# Designing an antibody Fv against a benzoate catabolism regulator

Our target was the anaerobic benzoate catabolism transcriptional regulator from Terricaulis.

Target sequence: MAKDQKTDPRAASGADRHIGARIRALRLETGTSQEALAAAIGVSFQQVQKYEKGVNRVAASTLMEIARALGVGVEALYPRESKTGSREIWLDDPQAQDIGAVMGKLNAEGRRLLLQIARSLAADEKLRIKDRK

Starting Fv, numbered sequentially along each chain: VH: DVQLQESGPSLVKPSQTLSLTCSVTGDSVTNRTWSWIRKFPGNRLEYMGYVPKDGSENYNPSLKSRISITRDTSKNQYYLDLNSVTTEDTATYYCANVIPSYWGQGTLVTVSA VL: DIVLTQSPATLSVTPGNSVSLSCRASQSIEDVLHWYQQKSHESPRLLIKFDSDRMSGIPSRFSGSGSGTDFTLSINSVETEDFGMYFCQQFYSDVMTFGGGTKLEIK

Here is the predicted structure of the unmutated complex.
Amino acid sequence: MAKDQKTDPRAASGADRHIGARIRALRLETGTSQEALAAAIGVSFQQVQKYEKGVNRVAASTLMEIARALGVGVEALYPRESKTGSREIWLDDPQAQDIGAVMGKLNAEGRRLLLQIARSLAADEKLRIKDRK
Amino acid sequence: DVQLQESGPSLVKPSQTLSLTCSVTGDSVTNRTWSWIRKFPGNRLEYMGYVPKDGSENYNPSLKSRISITRDTSKNQYYLDLNSVTTEDTATYYCANVIPSYWGQGTLVTVSA
Amino acid sequence: DIVLTQSPATLSVTPGNSVSLSCRASQSIEDVLHWYQQKSHESPRLLIKFDSDRMSGIPSRFSGSGSGTDFTLSINSVETEDFGMYFCQQFYSDVMTFGGGTKLEIK
């Protein structure tokens, strides 16, 4: 289970500031004025200003409308969480991701050969992680 | 593909106004938030300011009384005016979008008597 | 102003080795931090947005991590084309600022 779910009960400042900062950054990137965003989502431009500064919380339905108006998926407005599990740690390893990209470029014969090479390396005790844990 | 090109003088005398032009191709100057950034000798970067579509400029407070960023939609250009320059304004000036992710090539402006 | 402190100022590395470049913010900027590379006689190039979002065309050996005040750019297996200056930049506040840079050079 990920242990980075931590959470202080606080004024609506941490998560709301993060979401607001991303809204502002993405809005500026597209050249959208606060007034145009406000019109697109049905609020005043002063309310958009408060959202961007993290002063007001943004309801989930309103976040979806903001994401739609800015042409992004709603996940772009939230922080990414890291997952912690033995298999998930491997998938986040940049070298593992690079090998996955190489496999994506190979046909079935190439993938089989790559696996044979990888298994040969893993059979060499000098190249293995020393297992005690 | 967005392209940005700075133009203007390479030498400006102290106390004068530094005026630079950024020519934008591949996009309309009204479609994005545009900015100016400069790099001093010694590799220090300074974000000077930006102007969004609605014209509500945001300037670095250290430059606020001296800087103006404007645009001309008919020429698809935007401009930097920096008043009352000193030798400390010698830098390479870049036009860029707001992120920035698109950068001009940069133009060296020397402020010298 | 939010001050970004990059360390080390210069980092010498043999190609093939991995490095980590540090950027520390004077206050929390959430994850609104971007990383740039600038090679001699070139304009800066955006590598990573929002701490960890690698730009299209940037090799997977570049990765970013951190949040709040402490941020790291990692380069696994440095290649000769990676040498140059690296800057972090915060886009969190209305007064956007850059770090002082780290020079990555061949050992």

Every structure and every effect on binding here was computationally predicted rather than measured.

## 1. VL S93T

We began in CDR-L3 with VL S93T, and the predicted effect was neutral. Serine only grazed target Arg24, and threonine did the same, so its extra methyl group apparently found little to do. Next door, VL Tyr92 lost its packing against target Ala21. The starting design remained the running best.

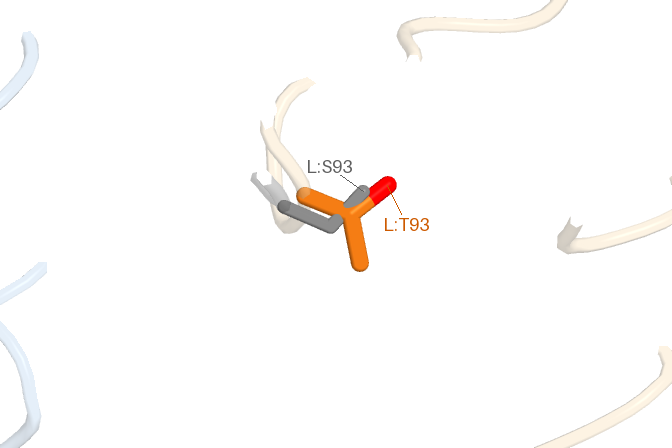
VL S93T, with the old side chain gray and the new one orange; target residues, blue in close-ups, are too distant to appear here. Dashes in these pictures mark polar contacts in a single prediction; the text counts only contacts that most of the models share.

## 2. VL F50E+F91Y

Pairing VL F50E in CDR-L2 with F91Y in CDR-L3 had a negative predicted effect, and we kept neither. Phe50 had rested against target Arg22 and Ala25, while Phe91 had touched Ala25 and hydrogen-bonded to target Arg24 through its own backbone. The variant could not be placed reliably, so its contacts were unknown. Putting a charge where an aromatic ring covered the helix may have hurt, but the mutations were not tested separately.

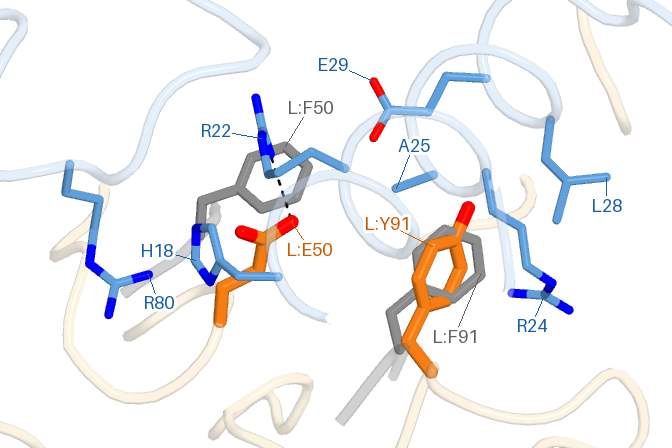
VL F50E+F91Y, with target residues including Arg22, Arg24, Ala25 and Leu28.

## 3. VH R32V+Y50L

For VH R32V+Y50L, the predicted effect was strongly negative, and the starting design stood. Arg32 in CDR-H1 had only brushed target Glu29 and Gly31, whereas Tyr50 in CDR-H2 had packed against target Leu28. No trustworthy arrangement emerged for the new complex. Losing the broad tyrosine ring was a plausible cause, though the arginine could also have mattered.

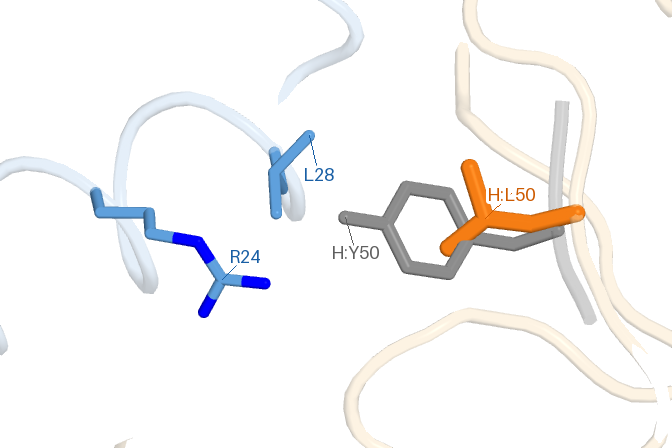
VH Y50L near target Arg24 and Leu28, with the variant laid onto the earlier design's pose.

## 4. VH V98A

In CDR-H3, VH V98A left predicted binding about the same. Valine had packed against target Leu28; the shorter alanine just skimmed it and target Glu29. Meanwhile, VH Pro52 gained contact with target Gly31, perhaps offsetting the loss. We stayed with valine.

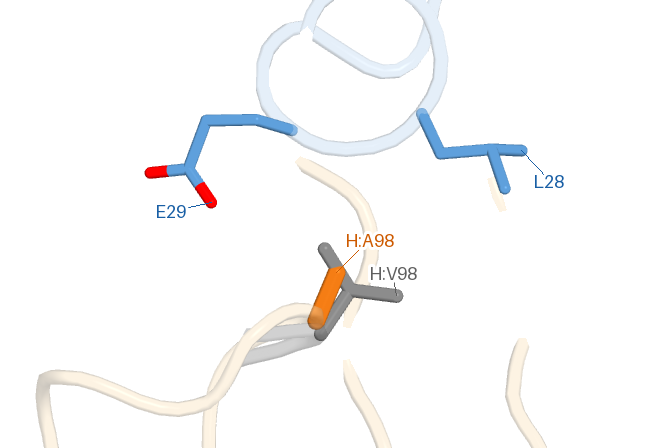
VH V98A beside target Leu28 and Glu29, with the old binder laid onto the new pose.

## 5. VH T33S

The CDR-H1 mutation VH T33S was predicted to be neutral and was not retained. Both threonine and serine hydrogen-bonded to the backbone of target Leu28. The two share a hydroxyl, and threonine's additional methyl group seemed dispensable.

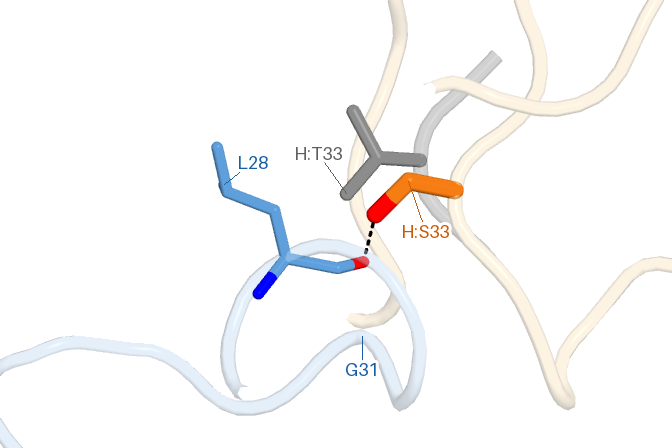
VH T33S with target Leu28 and Gly31.

## 6. VL E30F+V32I

Next came VL E30F+V32I in CDR-L1, whose positive predicted effect made it the running best. Phe30 gave up glutamate's salt bridge to target Arg17 but still lay against Arg17 and His18, whose flat side-chain groups can suit an aromatic ring. Where Val32 had hardly reached target Ala21, the larger Ile32 packed against Ala21 and Arg22. VL Phe50 also gained contact with target Leu26. Better coverage of the helix probably outweighed the lost charge pair, although we could not credit either mutation alone.

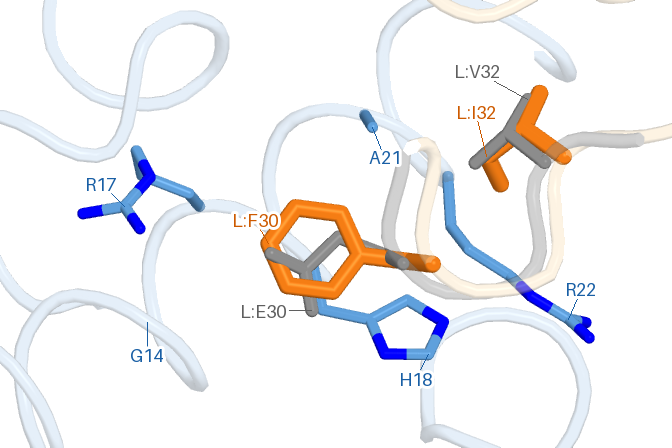
VL E30F+V32I with target Gly14, Arg17, His18, Ala21 and Arg22.

## 7. VH T33G

On that background, VH T33G gave a positive predicted effect and was carried forward. Glycine surrendered the hydrogen bond to target Leu28 and only lightly touched target Gly31. But look at what happened elsewhere: VH Lys53 formed a backbone-to-backbone hydrogen bond with that Gly31, and the backbone of VL Ser93 bonded to target Arg24. Removing the side chain may have given the loops room to settle against the target.

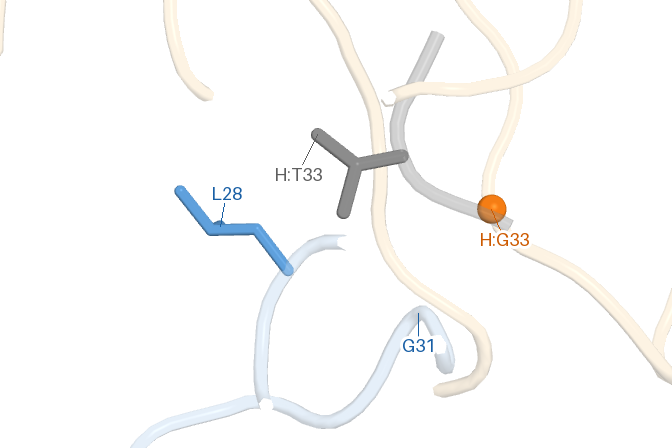
VH T33G with target Leu28 and Gly31.

## 8. VH S56K

With VH S56K in CDR-H2, the prediction hardly moved, and the running best stood. Serine had grazed target Ser33, while lysine found no lasting partner. The binder shifted, and VH Asp54 gained hydrogen bonds with target Ser33 and moved away from the like charge of target Glu35. These changes looked favorable, so the contacts did not explain the flat result.

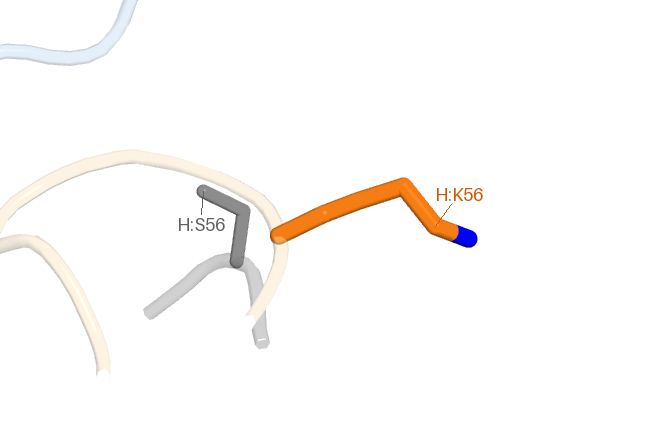
VH S56K, with the old binder laid onto the new pose and no target residue near enough to draw.

## 9. VL F91L

The predicted effect of VL F91L in CDR-L3 was positive, giving us a new running best. Leucine preserved the hydrogen bond from its backbone to target Arg24 but lost phenylalanine's packing against target Ala25. VL Ile32 also lost contact with Ala25, while VL Met96 now reached target Leu28. Perhaps the smaller hydrophobic side chain let its neighbors fit better, though the contacts alone did not clearly account for the gain.

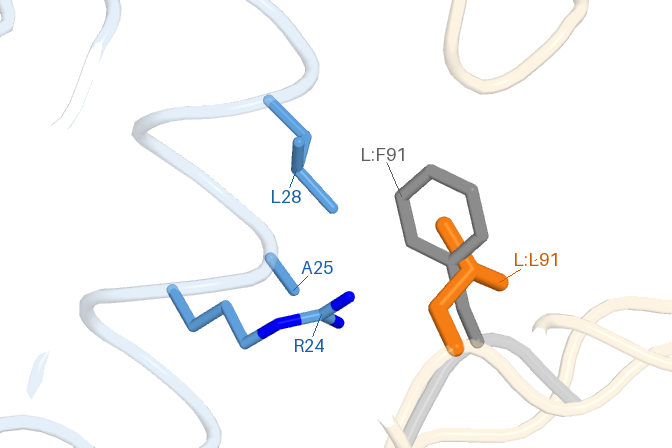
VL F91L with target Arg24, Ala25 and Leu28.

## 10. VL D51A

VL D51A made no appreciable difference to predicted binding and was left behind. Neither aspartate nor alanine at this CDR-L2 position held a consistent contact with the target, which was probably why removing the charge mattered so little.

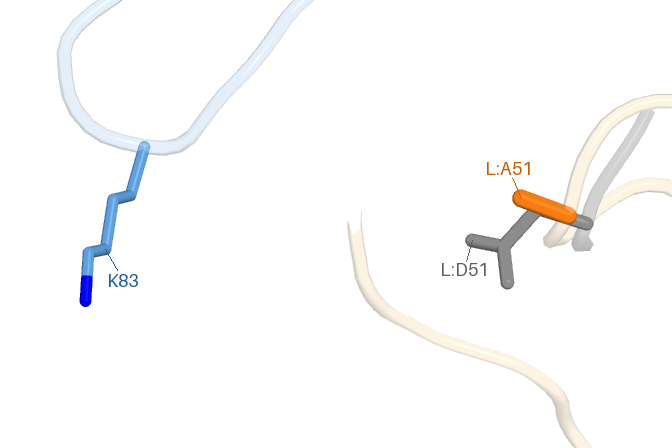
VL D51A with target Lys83.

## 11. VL R54Y

Further along CDR-L2, VL R54Y had a neutral predicted effect, so arginine stayed. Neither side chain engaged the target persistently. The binder nevertheless moved, and target Arg80 lost its salt bridge with VL Asp31 and its hydrogen bond with the backbone of VL Phe50. Those particular links seemed to be expendable.

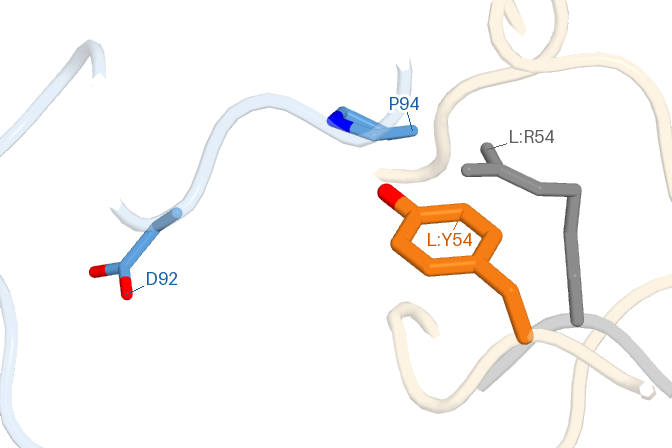
VL R54Y with target Asp92 and Pro94.

## 12. VL S93D

Back in CDR-L3, the prediction for VL S93D was essentially unchanged, and we kept serine. You might expect aspartate to form a salt bridge with target Arg24, but it simply retained the hydrogen bond from its own backbone. Together with the earlier threonine, this suggested that the side chain here contributed little.

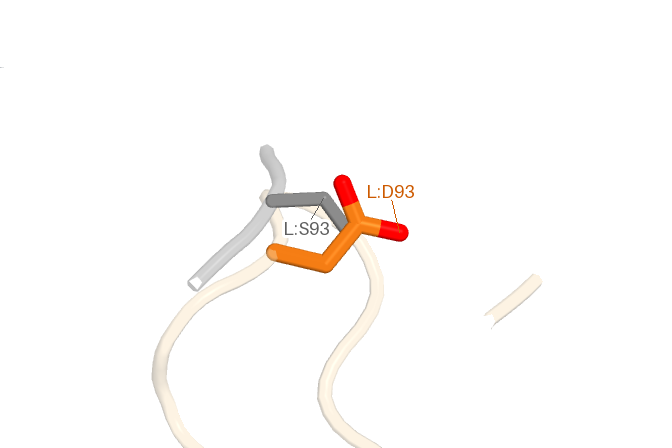
VL S93D, with no target residue near enough to draw.

## 13. VH G33D

VH G33D in CDR-H1 produced a strongly negative predicted effect, and glycine stayed. Glycine's light touch on target Gly31 vanished, and aspartate made no stable contact in return. The damage spread to CDR-H2: VH Tyr50 left target Leu28, VH Pro52 left target Ser33, and VH Lys53 lost its backbone bond with target Gly31. Threonine and serine had been tolerated and glycine preferred, so this was probably a tight space, poorly suited to a charged group.

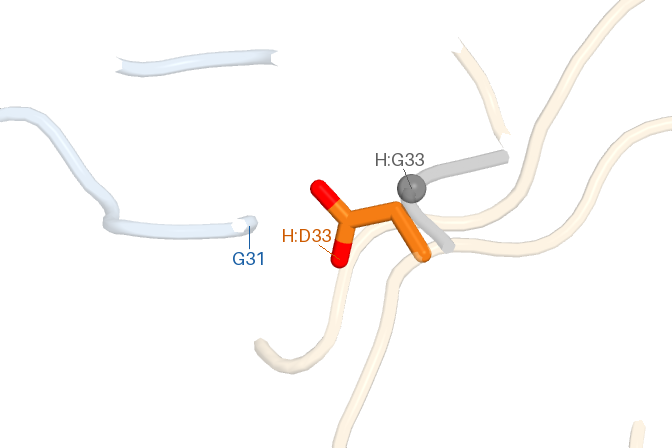
VH G33D with target Gly31.

## 14. VH P52L

For VH P52L in CDR-H2, the predicted effect was positive, and this design became the running best. Proline had packed against target Ser33. Leucine kept that contact and extended to target Leu28 and Gly31, spanning the end of the helix and the following loop. That wider nonpolar reach seemed to outweigh the lost contact between VL Met96 and target Leu28.

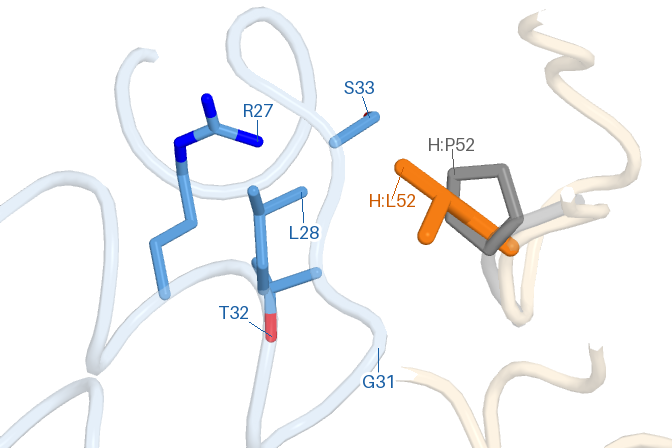
VH P52L with target Arg27, Leu28, Gly31, Thr32 and Ser33.

## 15. VL D31Q+I32T

In CDR-L1, VL D31Q+I32T had a negative predicted effect and was not adopted. Asp31 had hydrogen-bonded to target His18 and formed a salt bridge with target Arg22. Glutamine lost those bonds, though it still touched His18, reached target Pro79 and Arg80, and bonded to the Arg80 backbone. VL Thr32 kept isoleucine's contact with target Ala21 but not with Arg22. Elsewhere, VH Lys53 gained a hydrogen bond to the backbone of target Thr30. The new contacts apparently could not replace the grip around Arg22, but we could not divide the blame between the mutations.

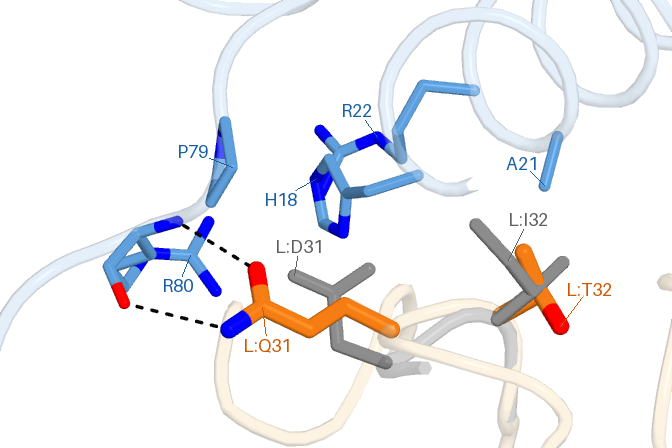
VL D31Q+I32T with target His18, Ala21, Arg22, Pro79 and Arg80, with the old binder laid onto the new pose.

## What this target asked of a binder

The overall best was design 14, combining VH T33G+P52L with VL E30F+V32I+F91L. Its predicted binding was far better than that of the start, and its interface was modelled with confidence.

Its sequence was: VH: DVQLQESGPSLVKPSQTLSLTCSVTGDSVTNRGWSWIRKFPGNRLEYMGYVLKDGSENYNPSLKSRISITRDTSKNQYYLDLNSVTTEDTATYYCANVIPSYWGQGTLVTVSA VL: DIVLTQSPATLSVTPGNSVSLSCRASQSIFDILHWYQQKSHESPRLLIKFDSDRMSGIPSRFSGSGSGTDFTLSINSVETEDFGMYFCQQLYSDVMTFGGGTKLEIK

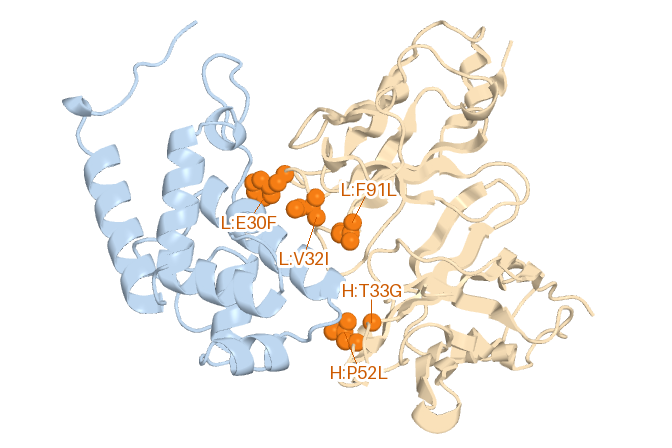
The whole final complex, with the target pale blue, the binder pale orange and the side chains that differ from the start as orange spheres.

So what should you take away? The predictions favored hydrophobic coverage of the target helix from Arg17 to Glu29. Aromatic VL Phe30, Phe50 and Tyr92, with aliphatic VL Ile32, covered its earlier turns. VH Tyr50, Leu52 and Val98 gathered around target Leu28, and VH Ile99 lay against target Glu29. At VL position 91, leucine was preferred to phenylalanine.

Around that packing, the favored design matched charges: VL Asp31, Asp53 and Asp94 met target Arg22, Arg80 and Arg24, respectively, and VL Lys49 met target Glu29. It held the loop after the helix through hydrogen bonds from the VH Lys53 backbone to target Gly31 and from VH Asp54 to target Ser33, with glycine the best residue tried at VH position 33.

The predictions argued against aspartate at that position. Less specifically, because the mutations came in pairs, they cautioned against giving up the aromatic ring at position 50 of either chain, or the acidic and hydrophobic pairing at VL positions 31 and 32. Changing peripheral side chains that scarcely reached the target brought no predicted benefit.